# Mutating a nanobody against TsaE

The target is the tRNA threonylcarbamoyladenosine biosynthesis protein TsaE from Robiginitomaculaceae: MQIVQLTTENDTLDLGSKLIKVLTKGDVLAITGDLGAGKTTLARGIIQAELGDIEVPSPTYTLVQIYDIKNFELWHCDMYRLENPKDAYELGLFDAFEDAICVIEWPEKLGSLLPKKIYKIDLKFNGNGRTAYLEGFKKDI

The starting binder is a 113-residue nanobody (VHH): DVQLVESGGGLVQPGGSLRLSCAASESNFRYVPMAWYRQGPGEQRELVAVIRSSGSTRYADSVKGRFTISRDNAKNMVYLLMSNLRPEDTAVYYCNRKLGIPWGQGTQVTVSS

Here is the predicted structure of the unmutated complex.
């Protein structure tokens, strides 16, 4: 388990830019943390590293925002408003787990529908900054 | 706000052709996959065709070989060329990003003899 200190918002964005270098089609990144812990900022860092300075809001109402990245899709998911985990099945998320990069905020809402092999990042408040706890990666990020 | 304006629908005879247009105000248009959907009377909205930002396409089996999706990233436009239309193609047609909301008003296509 790697522990990373994130003193500023830019540190969170920079972590995202390092993550996309190790993520590929079929990978699932689960991002946990309380409201305001920086989950969307991390997802933004991932996406902006490939697409530039574009807007990346959390898809709180749509649950999913899809981006064309490299030669496949990146699914930015926010499961906060997911009421029934089976509704994720209707979105085609199971196929996306194999065919896309999935970056999932509030992954606990999916329960047992999450794949067994995932990358996990937990964001905790640490004073004015954050601490990230990284699990499932083969090497330090 | 995202706005989607579909046009080009109408009444057409079986075997006929129509070209649908979609103007999107999406600021990220050239980075996201776009799609056409349709909703027939009493039916659920179904995916018809998808086009990636690269131009790669995918079609529902029911329209494969008859419909062609295209996009113009400079103009933020998506098109659907429909050929050899059948009564079963009668529906309101919508464009959106793949899995996107909100929806536009759609454009009615009616195939009737």
């Amino acid at each position: 388990m790697q522990i990373v200190q994130l003193t500023t918002e830019n540190d969170t964005l920079d972590l995202g830019s390092k993550l996309i270098k190790v993520l590929t089609k079929g990978d699932v990144l689960a991002i946990t943390g309380d409201l305001g812990a920086g989950k969307t900022t991390l997802a933004r860092g991932i996406i902006q590293a490939e697409l530039g300075d574009i807007e990346v809001p959390s898809p709180t109402y749509t649950l999913v925002q899809i981006y064309d990245i490299k030669n496949f899709e990146l699914w930015h998911c926010d499961m906060y408003r997911l009421e029934n985990p089976k509704d994720a099945y209707e979105l085609g998320l199971f196929d996306a787990f194999e065919d896309a990069i999935c970056v999932i905020e509030w992954p606990e809402k999916l329960g047992s529908l999450l794949p067994k092999k995932i990358y996990k990042i937990d964001l905790k408040f640490n004073g004015n900054g954050r601490t990230a706890y990284l699990e499932g990666f083969k090497k330090d990020i | 706000d995202v706005q989607l304006v579909e046009s080009g629908g109408g009444l057409v005879q079986p075997g006929g052709s129509l070209r649908l247009s979609c103007a999107a105000s999406e600021s990220n248009f050239r980075y996201v996959p776009m799609a056409w959907y349709r909703q027939g009377p009493g039916e659920q909205r179904e995916l018809v065709a998808v086009i990636r930002s690269s131009g790669s396409t995918r079609y529902a089996d029911s329209v494969k070989g008859r419909f062609t999706i295209s996009r113009d990233n400079a103009k933020n436009m998506v098109y659907l060329l429909m050929s050899n239309l059948r009564p079963e193609d009668t529906a309101v047609y919508y464009c959106n990003r793949k899995l996107g909301i909100p929806w536009g008003q759609g454009t009615q296509v009616t195939v009737s003899s």

Numbering runs sequentially along each chain and follows no antibody scheme. The site centres on target strands carrying hydrophobic Ile66 and Trp75, polar Gln65, and acidic Asp68 and Glu73. The binder's CDR1 extends from there to the target's Leu51, in a helix, and Ile54 and Glu55, in a loop. CDR2 faces the acidic pair, while CDR3 lies over Thr62, Gln65, Ile66 and Trp75.

All structures and binding effects described here are predicted by computation, and none is measured. Each mutant is built on and compared with the parent, the best design so far.

## Tyr31Trp + Ser53Lys

In CDR1, Tyr31 rests against the target's Leu51 and Ile54 and shares a backbone hydrogen bond with Asp68. In CDR2, Ser53 hydrogen-bonds to that aspartate through both backbone and side chain. Enlarging both residues gives a large predicted loss, and the starting design remains the parent. The mutant has no reliably modelled binding position, and the two effects cannot be separated.

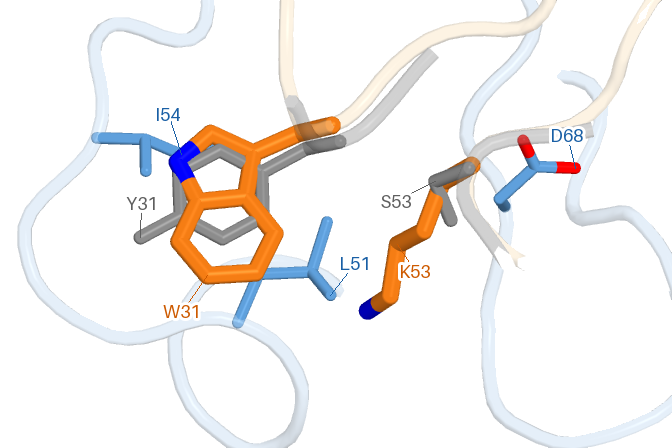
Tyr31Trp + Ser53Lys near target Leu51, Ile54 and Asp68, with old side chains gray, new ones orange and target residues blue. Here and below, any dashes link polar atoms that lie close in one sampled model; the text follows the consensus of the predictions, so the two can differ.

## Ser53Lys

This mutant keeps Tyr31 and replaces only the serine that bonds to target Asp68. It is predicted to be severely damaging and is dropped. Lysine alone is enough to leave the complex poorly defined. Although its charge complements aspartate, its long chain probably cannot fit where a small hydroxyl bonds at close range.

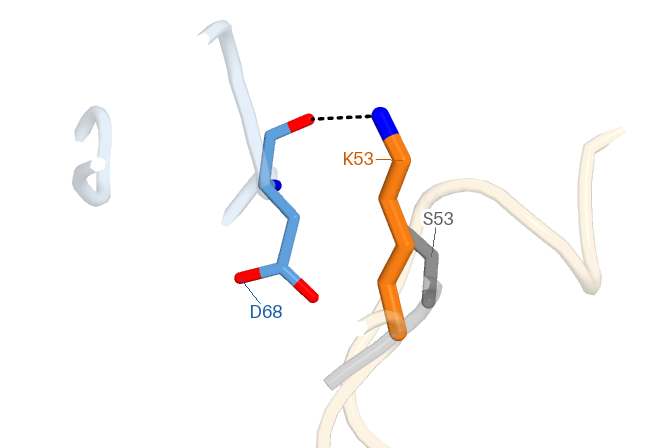
Ser53Lys beside target Asp68.

## Val32Ile

Val32 in CDR1 only grazes the target strand from Gln65 to Asp68. Adding a carbon is predicted to be tolerated, with no clear gain, so the parent stays. Ile32 is similarly peripheral. The binder's Pro33 gains contact with target Tyr67, while its Arg97 stops packing against Gln65, small shifts that may offset each other.

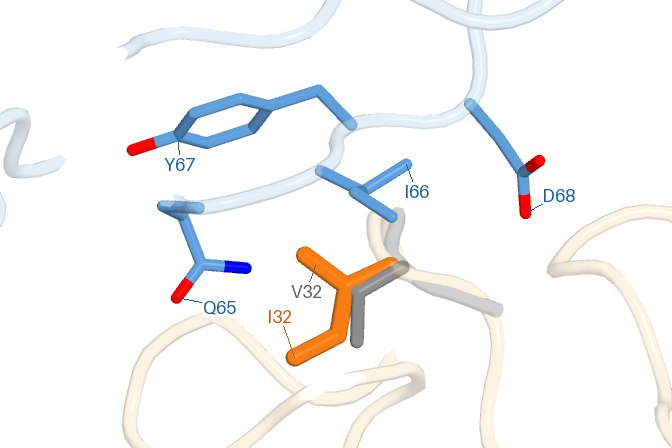
Val32Ile alongside target Gln65, Ile66, Tyr67 and Asp68.

## Val32Trp

The same valine, lightly touching the target strand, now becomes tryptophan. The predicted loss is large, and valine is retained. No convincing complex emerges. Sparse contact need not mean spare room, and the bulky ring may crowd the strand or distort CDR1.

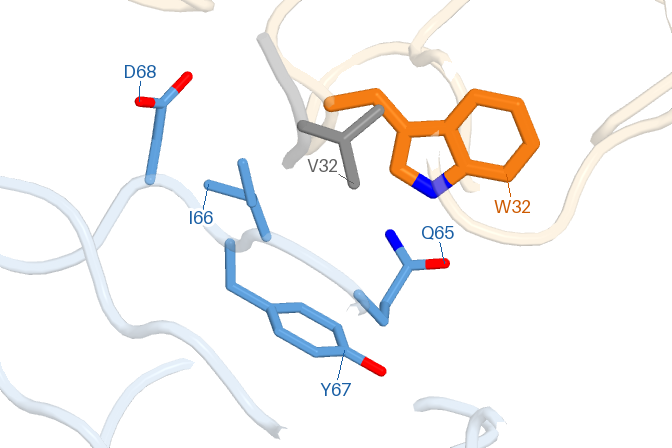
Val32Trp laid onto the parent's pose, with target residues Gln65 to Asp68.

## Leu99Gly + Ile101Asn

Both mutations replace hydrophobic CDR3 residues: Leu99 sits against target Ile66 and Trp75, and Ile101 against Thr62. The pair is predicted to be advantageous, and this mutant becomes the parent.

Gly99 only brushes target Val64 and Ile66, and Asn101 skims Tyr61 and Thr62. In CDR2, Arg52 gains a hydrogen bond to the backbone of target Asn71. Glycine's small size and flexibility may let the nanobody settle better, and asparagine may suit a partly exposed position, but neither mutation can be credited alone.

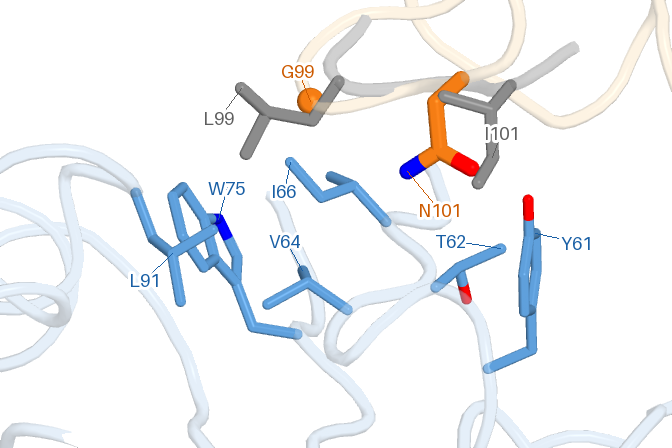
Leu99Gly + Ile101Asn with target Tyr61, Thr62, Val64, Ile66 and Trp75.

## Pro33Ala

The parent's Pro33, in CDR1, nestles against target Ile66, Tyr67 and Asp68. Alanine here is predicted to be strongly damaging and is not kept. The binder can no longer be placed with confidence. Proline's ring probably supplies both a compact packing surface and a backbone restraint that a methyl group cannot replace.

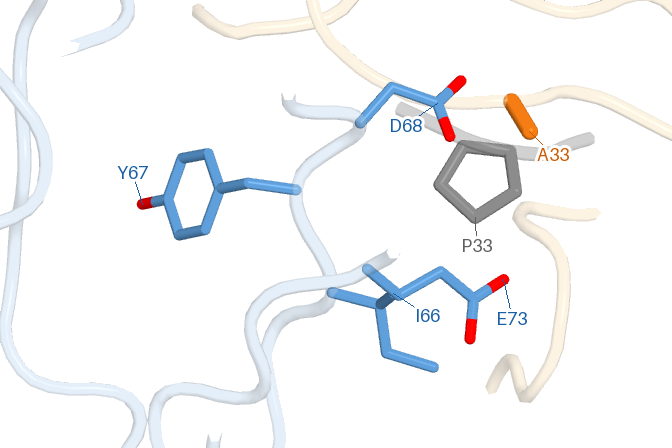
Pro33Ala facing target Ile66, Tyr67, Asp68 and Glu73.

## Arg52Lys + Ser53Thr

In CDR2, Arg52 forms a salt bridge with target Asp68 and hydrogen-bonds to the backbones of Asn71 and Phe72, while Ser53 also bonds to Asp68. These two conservative swaps bring a large predicted loss, leaving the parent unchanged. There is no dependable structure to inspect. Lysine may miss arginine's spread of hydrogen bonds, or threonine's extra methyl may crowd the aspartate, or both.

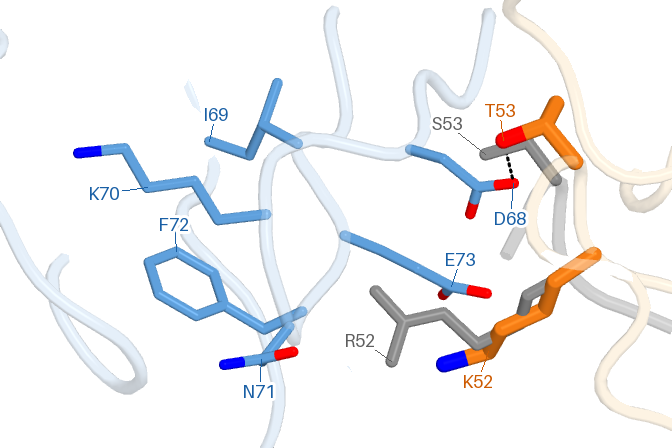
Arg52Lys + Ser53Thr with the target segment from Asp68 to Glu73.

## Gly99Arg

Gly99 in CDR3 makes only glancing contact with target Val64 and Ile66. Putting arginine there is predicted to be damaging, so glycine stays. Arg99 lies against target Ile66 and Trp75, as leucine did. The binder's Arg52 regains a salt bridge with Glu73 but loses its bond to the Asn71 backbone. This resembles the starting arrangement, suggesting that bulk at position 99 affects how CDR2 sits.

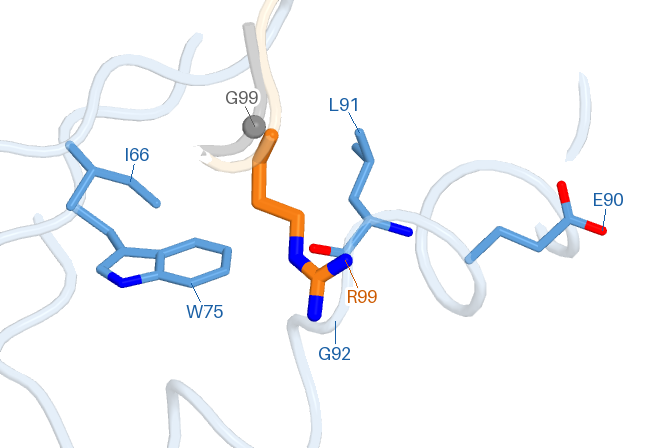
Gly99Arg near target Ile66, Trp75 and Leu91.

## Val32Ile on the Leu99Gly + Ile101Asn parent

With CDR3 altered, the binder's Val32 still only skirts target Ile66, Tyr67 and Asp68. Isoleucine is again predicted to be neutral and is not carried forward. It makes faint contact with Gln65, Ile66 and Asp68, so the added carbon apparently finds nothing useful to fill.

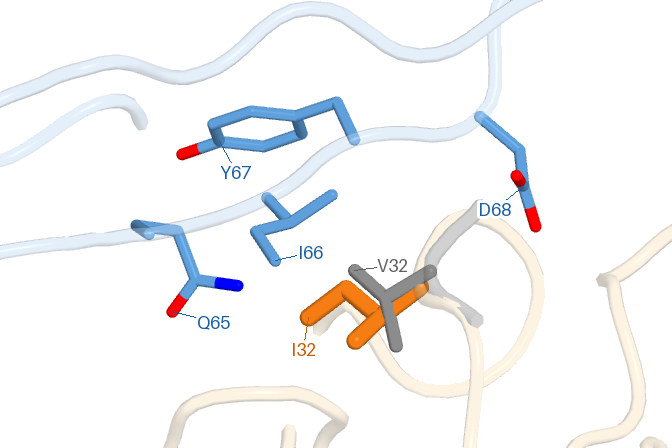
Val32Ile in this parent, beside target Gln65, Ile66, Tyr67 and Asp68.

## Tyr31Ser + Arg52Lys

The ring of binder Tyr31 covers target Leu51 and Ile54, and binder Arg52 engages Asp68, Asn71 and Phe72. Changing both yields a predicted loss, and the parent stands.

Ser31 keeps the backbone bond to Asp68 but gives up the hydrophobic packing. Lys52 keeps the salt bridge but loses Asn71 and Phe72. Either could account for the result. Because Lys52 permits a defined complex here, Ser53Thr looks the likelier source of the heavier loss in Arg52Lys + Ser53Thr, though no mutant isolates it.

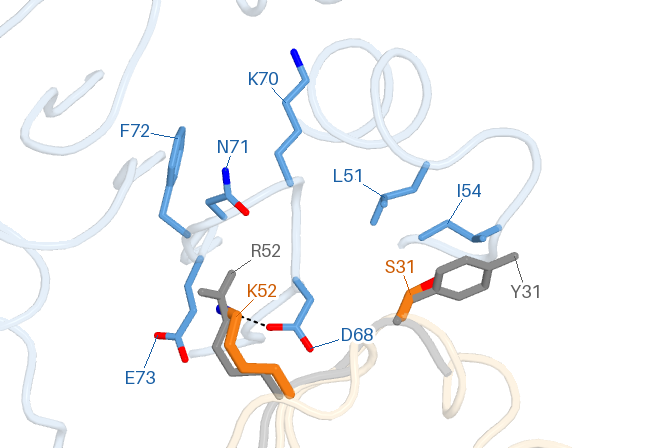
Tyr31Ser + Arg52Lys with target Leu51, Ile54, Asp68, Asn71 and Phe72.

## Asn28Glu

Asn28 in CDR1 hydrogen-bonds to the backbone of target Glu55. A large predicted loss follows its replacement by glutamate, and the mutant is set aside. Its binding position is uncertain. Glutamate lacks the amide's hydrogen-bond donor and brings negative charge toward an acidic residue, either of which could unsettle this edge of the interface.

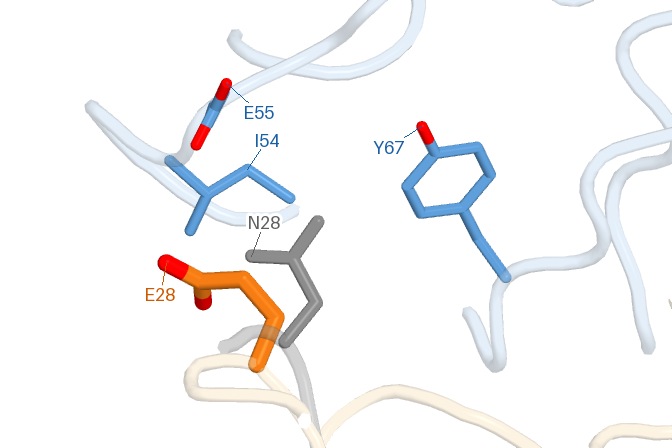
Asn28Glu near target Ile54, Glu55 and Tyr67.

## Lys98Ile + Gly99Tyr

In CDR3, Lys98 lies along target Ile66 and forms a salt bridge with Glu73, while Gly99 hardly reaches Val64 and Ile66. The double mutation is predicted to be damaging and is discarded.

Ile98 retains the Ile66 contact without the salt bridge. Tyr99 packs against target Val64, Ile66, Trp75 and Leu91 and hydrogen-bonds to the Leu91 backbone, while binder Arg52 again loses its bond to Asn71. The added packing apparently fails to make up for the lost polar interactions, although each mutation's share is unknown.

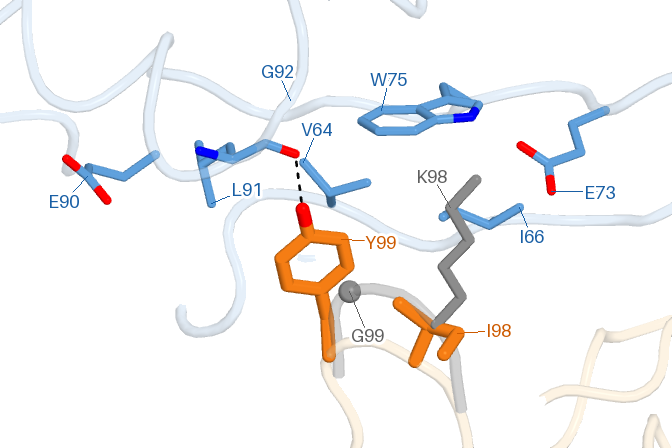
Lys98Ile + Gly99Tyr among target Val64, Ile66, Glu73, Trp75 and Leu91.

## Arg52His

Arg52 ties CDR2 to target Asp68 by a salt bridge and to the Asn71 and Phe72 backbones by hydrogen bonds. Histidine gives a predicted gain, making this mutant the new parent. His52 hydrogen-bonds to Asp68 and rests against both Asp68 and Glu73, giving up the backbone bonds. Its compact ring may fit the acidic pair with less cost in flexibility than a long arginine or lysine.

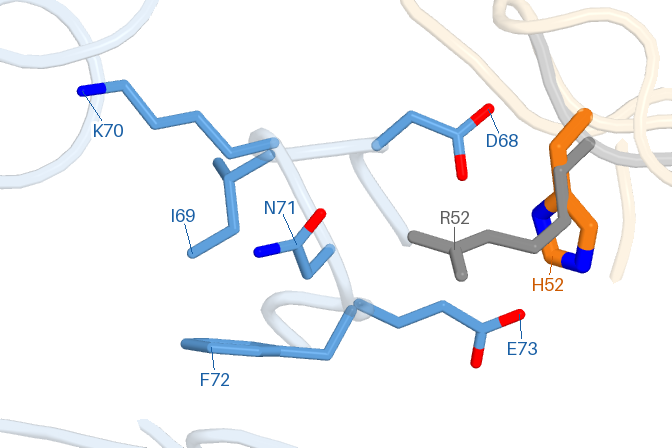
Arg52His beside target Asp68, Asn71, Phe72 and Glu73.

## Ser54Asp

Ser54 in CDR2 has no persistent contact with the target. Aspartate here is predicted to be advantageous and is carried into the parent. Asp54 makes no lasting contact either, although Asn101 in CDR3 now packs against target Thr62. The contacts do not clearly explain the gain, and an effect on loop shape is only a possibility.

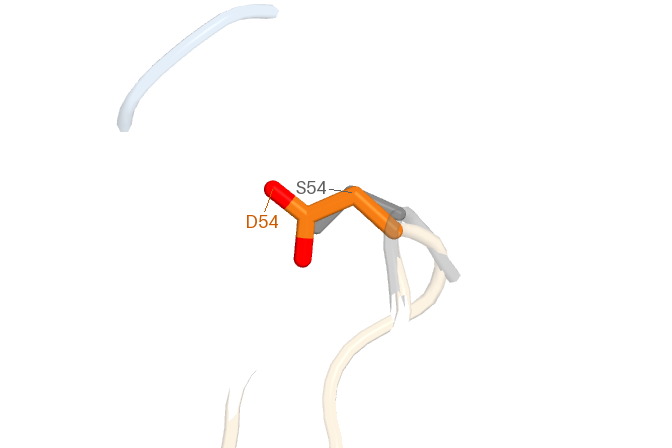
Ser54Asp, with no target residue near enough to be drawn.

## Pro33Lys

Pro33 of CDR1, still seated on target Ile66, Tyr67 and Asp68, becomes lysine. The mutation is predicted to be highly damaging, so proline remains. No trustworthy bound arrangement is found, despite the nearby acidic residues. With both alanine and lysine faring poorly, the ring's shape and rigidity are probably what matter.

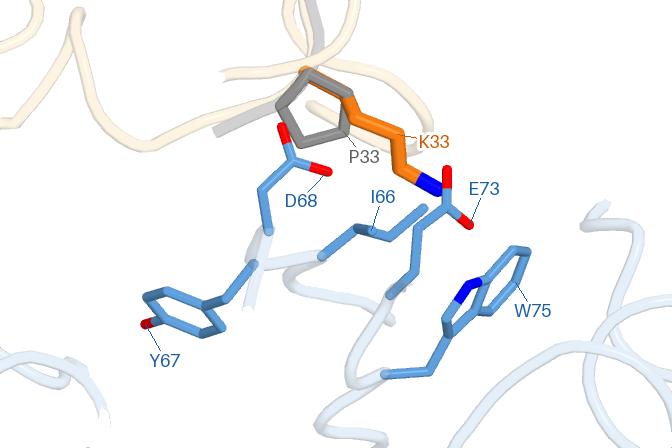
Pro33Lys laid onto the parent's pose, with target Ile66, Tyr67, Asp68, Glu73 and Trp75.

## The final design and what the target favors

The best design carries Arg52His + Ser54Asp + Leu99Gly + Ile101Asn: DVQLVESGGGLVQPGGSLRLSCAASESNFRYVPMAWYRQGPGEQRELVAVIHSDGSTRYADSVKGRFTISRDNAKNMVYLLMSNLRPEDTAVYYCNRKGGNPWGQGTQVTVSS

It shows a large predicted gain over the start, and its interface is modelled with moderate confidence.

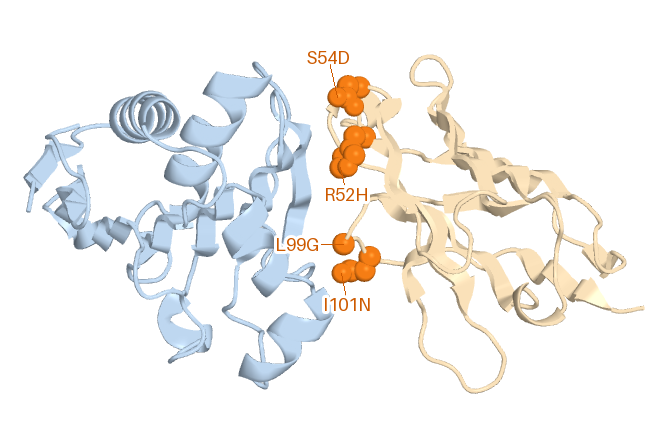
The final complex, with the target pale blue, the binder pale orange and side chains that differ from the start as orange spheres.

The predictions favor a binder organised around target Asp68, which meets the backbone of Tyr31, the ring of Pro33, a compact histidine at 52 and a small serine at 53. Around this core, they favor keeping the binder's Asn28 amide at the Glu55 backbone, its Tyr31 ring on Leu51 and Ile54, and its Lys98 charge at Glu73, though the last two are tested only in double mutants. Binder Arg97 hydrogen-bonds to Gln65 but is untested.

In CDR3, the predictions prefer glycine at 99, introduced together with asparagine at 101, over larger residues that reach target Trp75. Away from close contact, they favor aspartate at binder position 54 and accept valine or isoleucine at 32. They argue against replacing Pro33, and against glutamate at 28, tryptophan at 32, and lysine or possibly threonine at 53. On this surface, a close polar fit appears to count for more than added bulk or positive charge.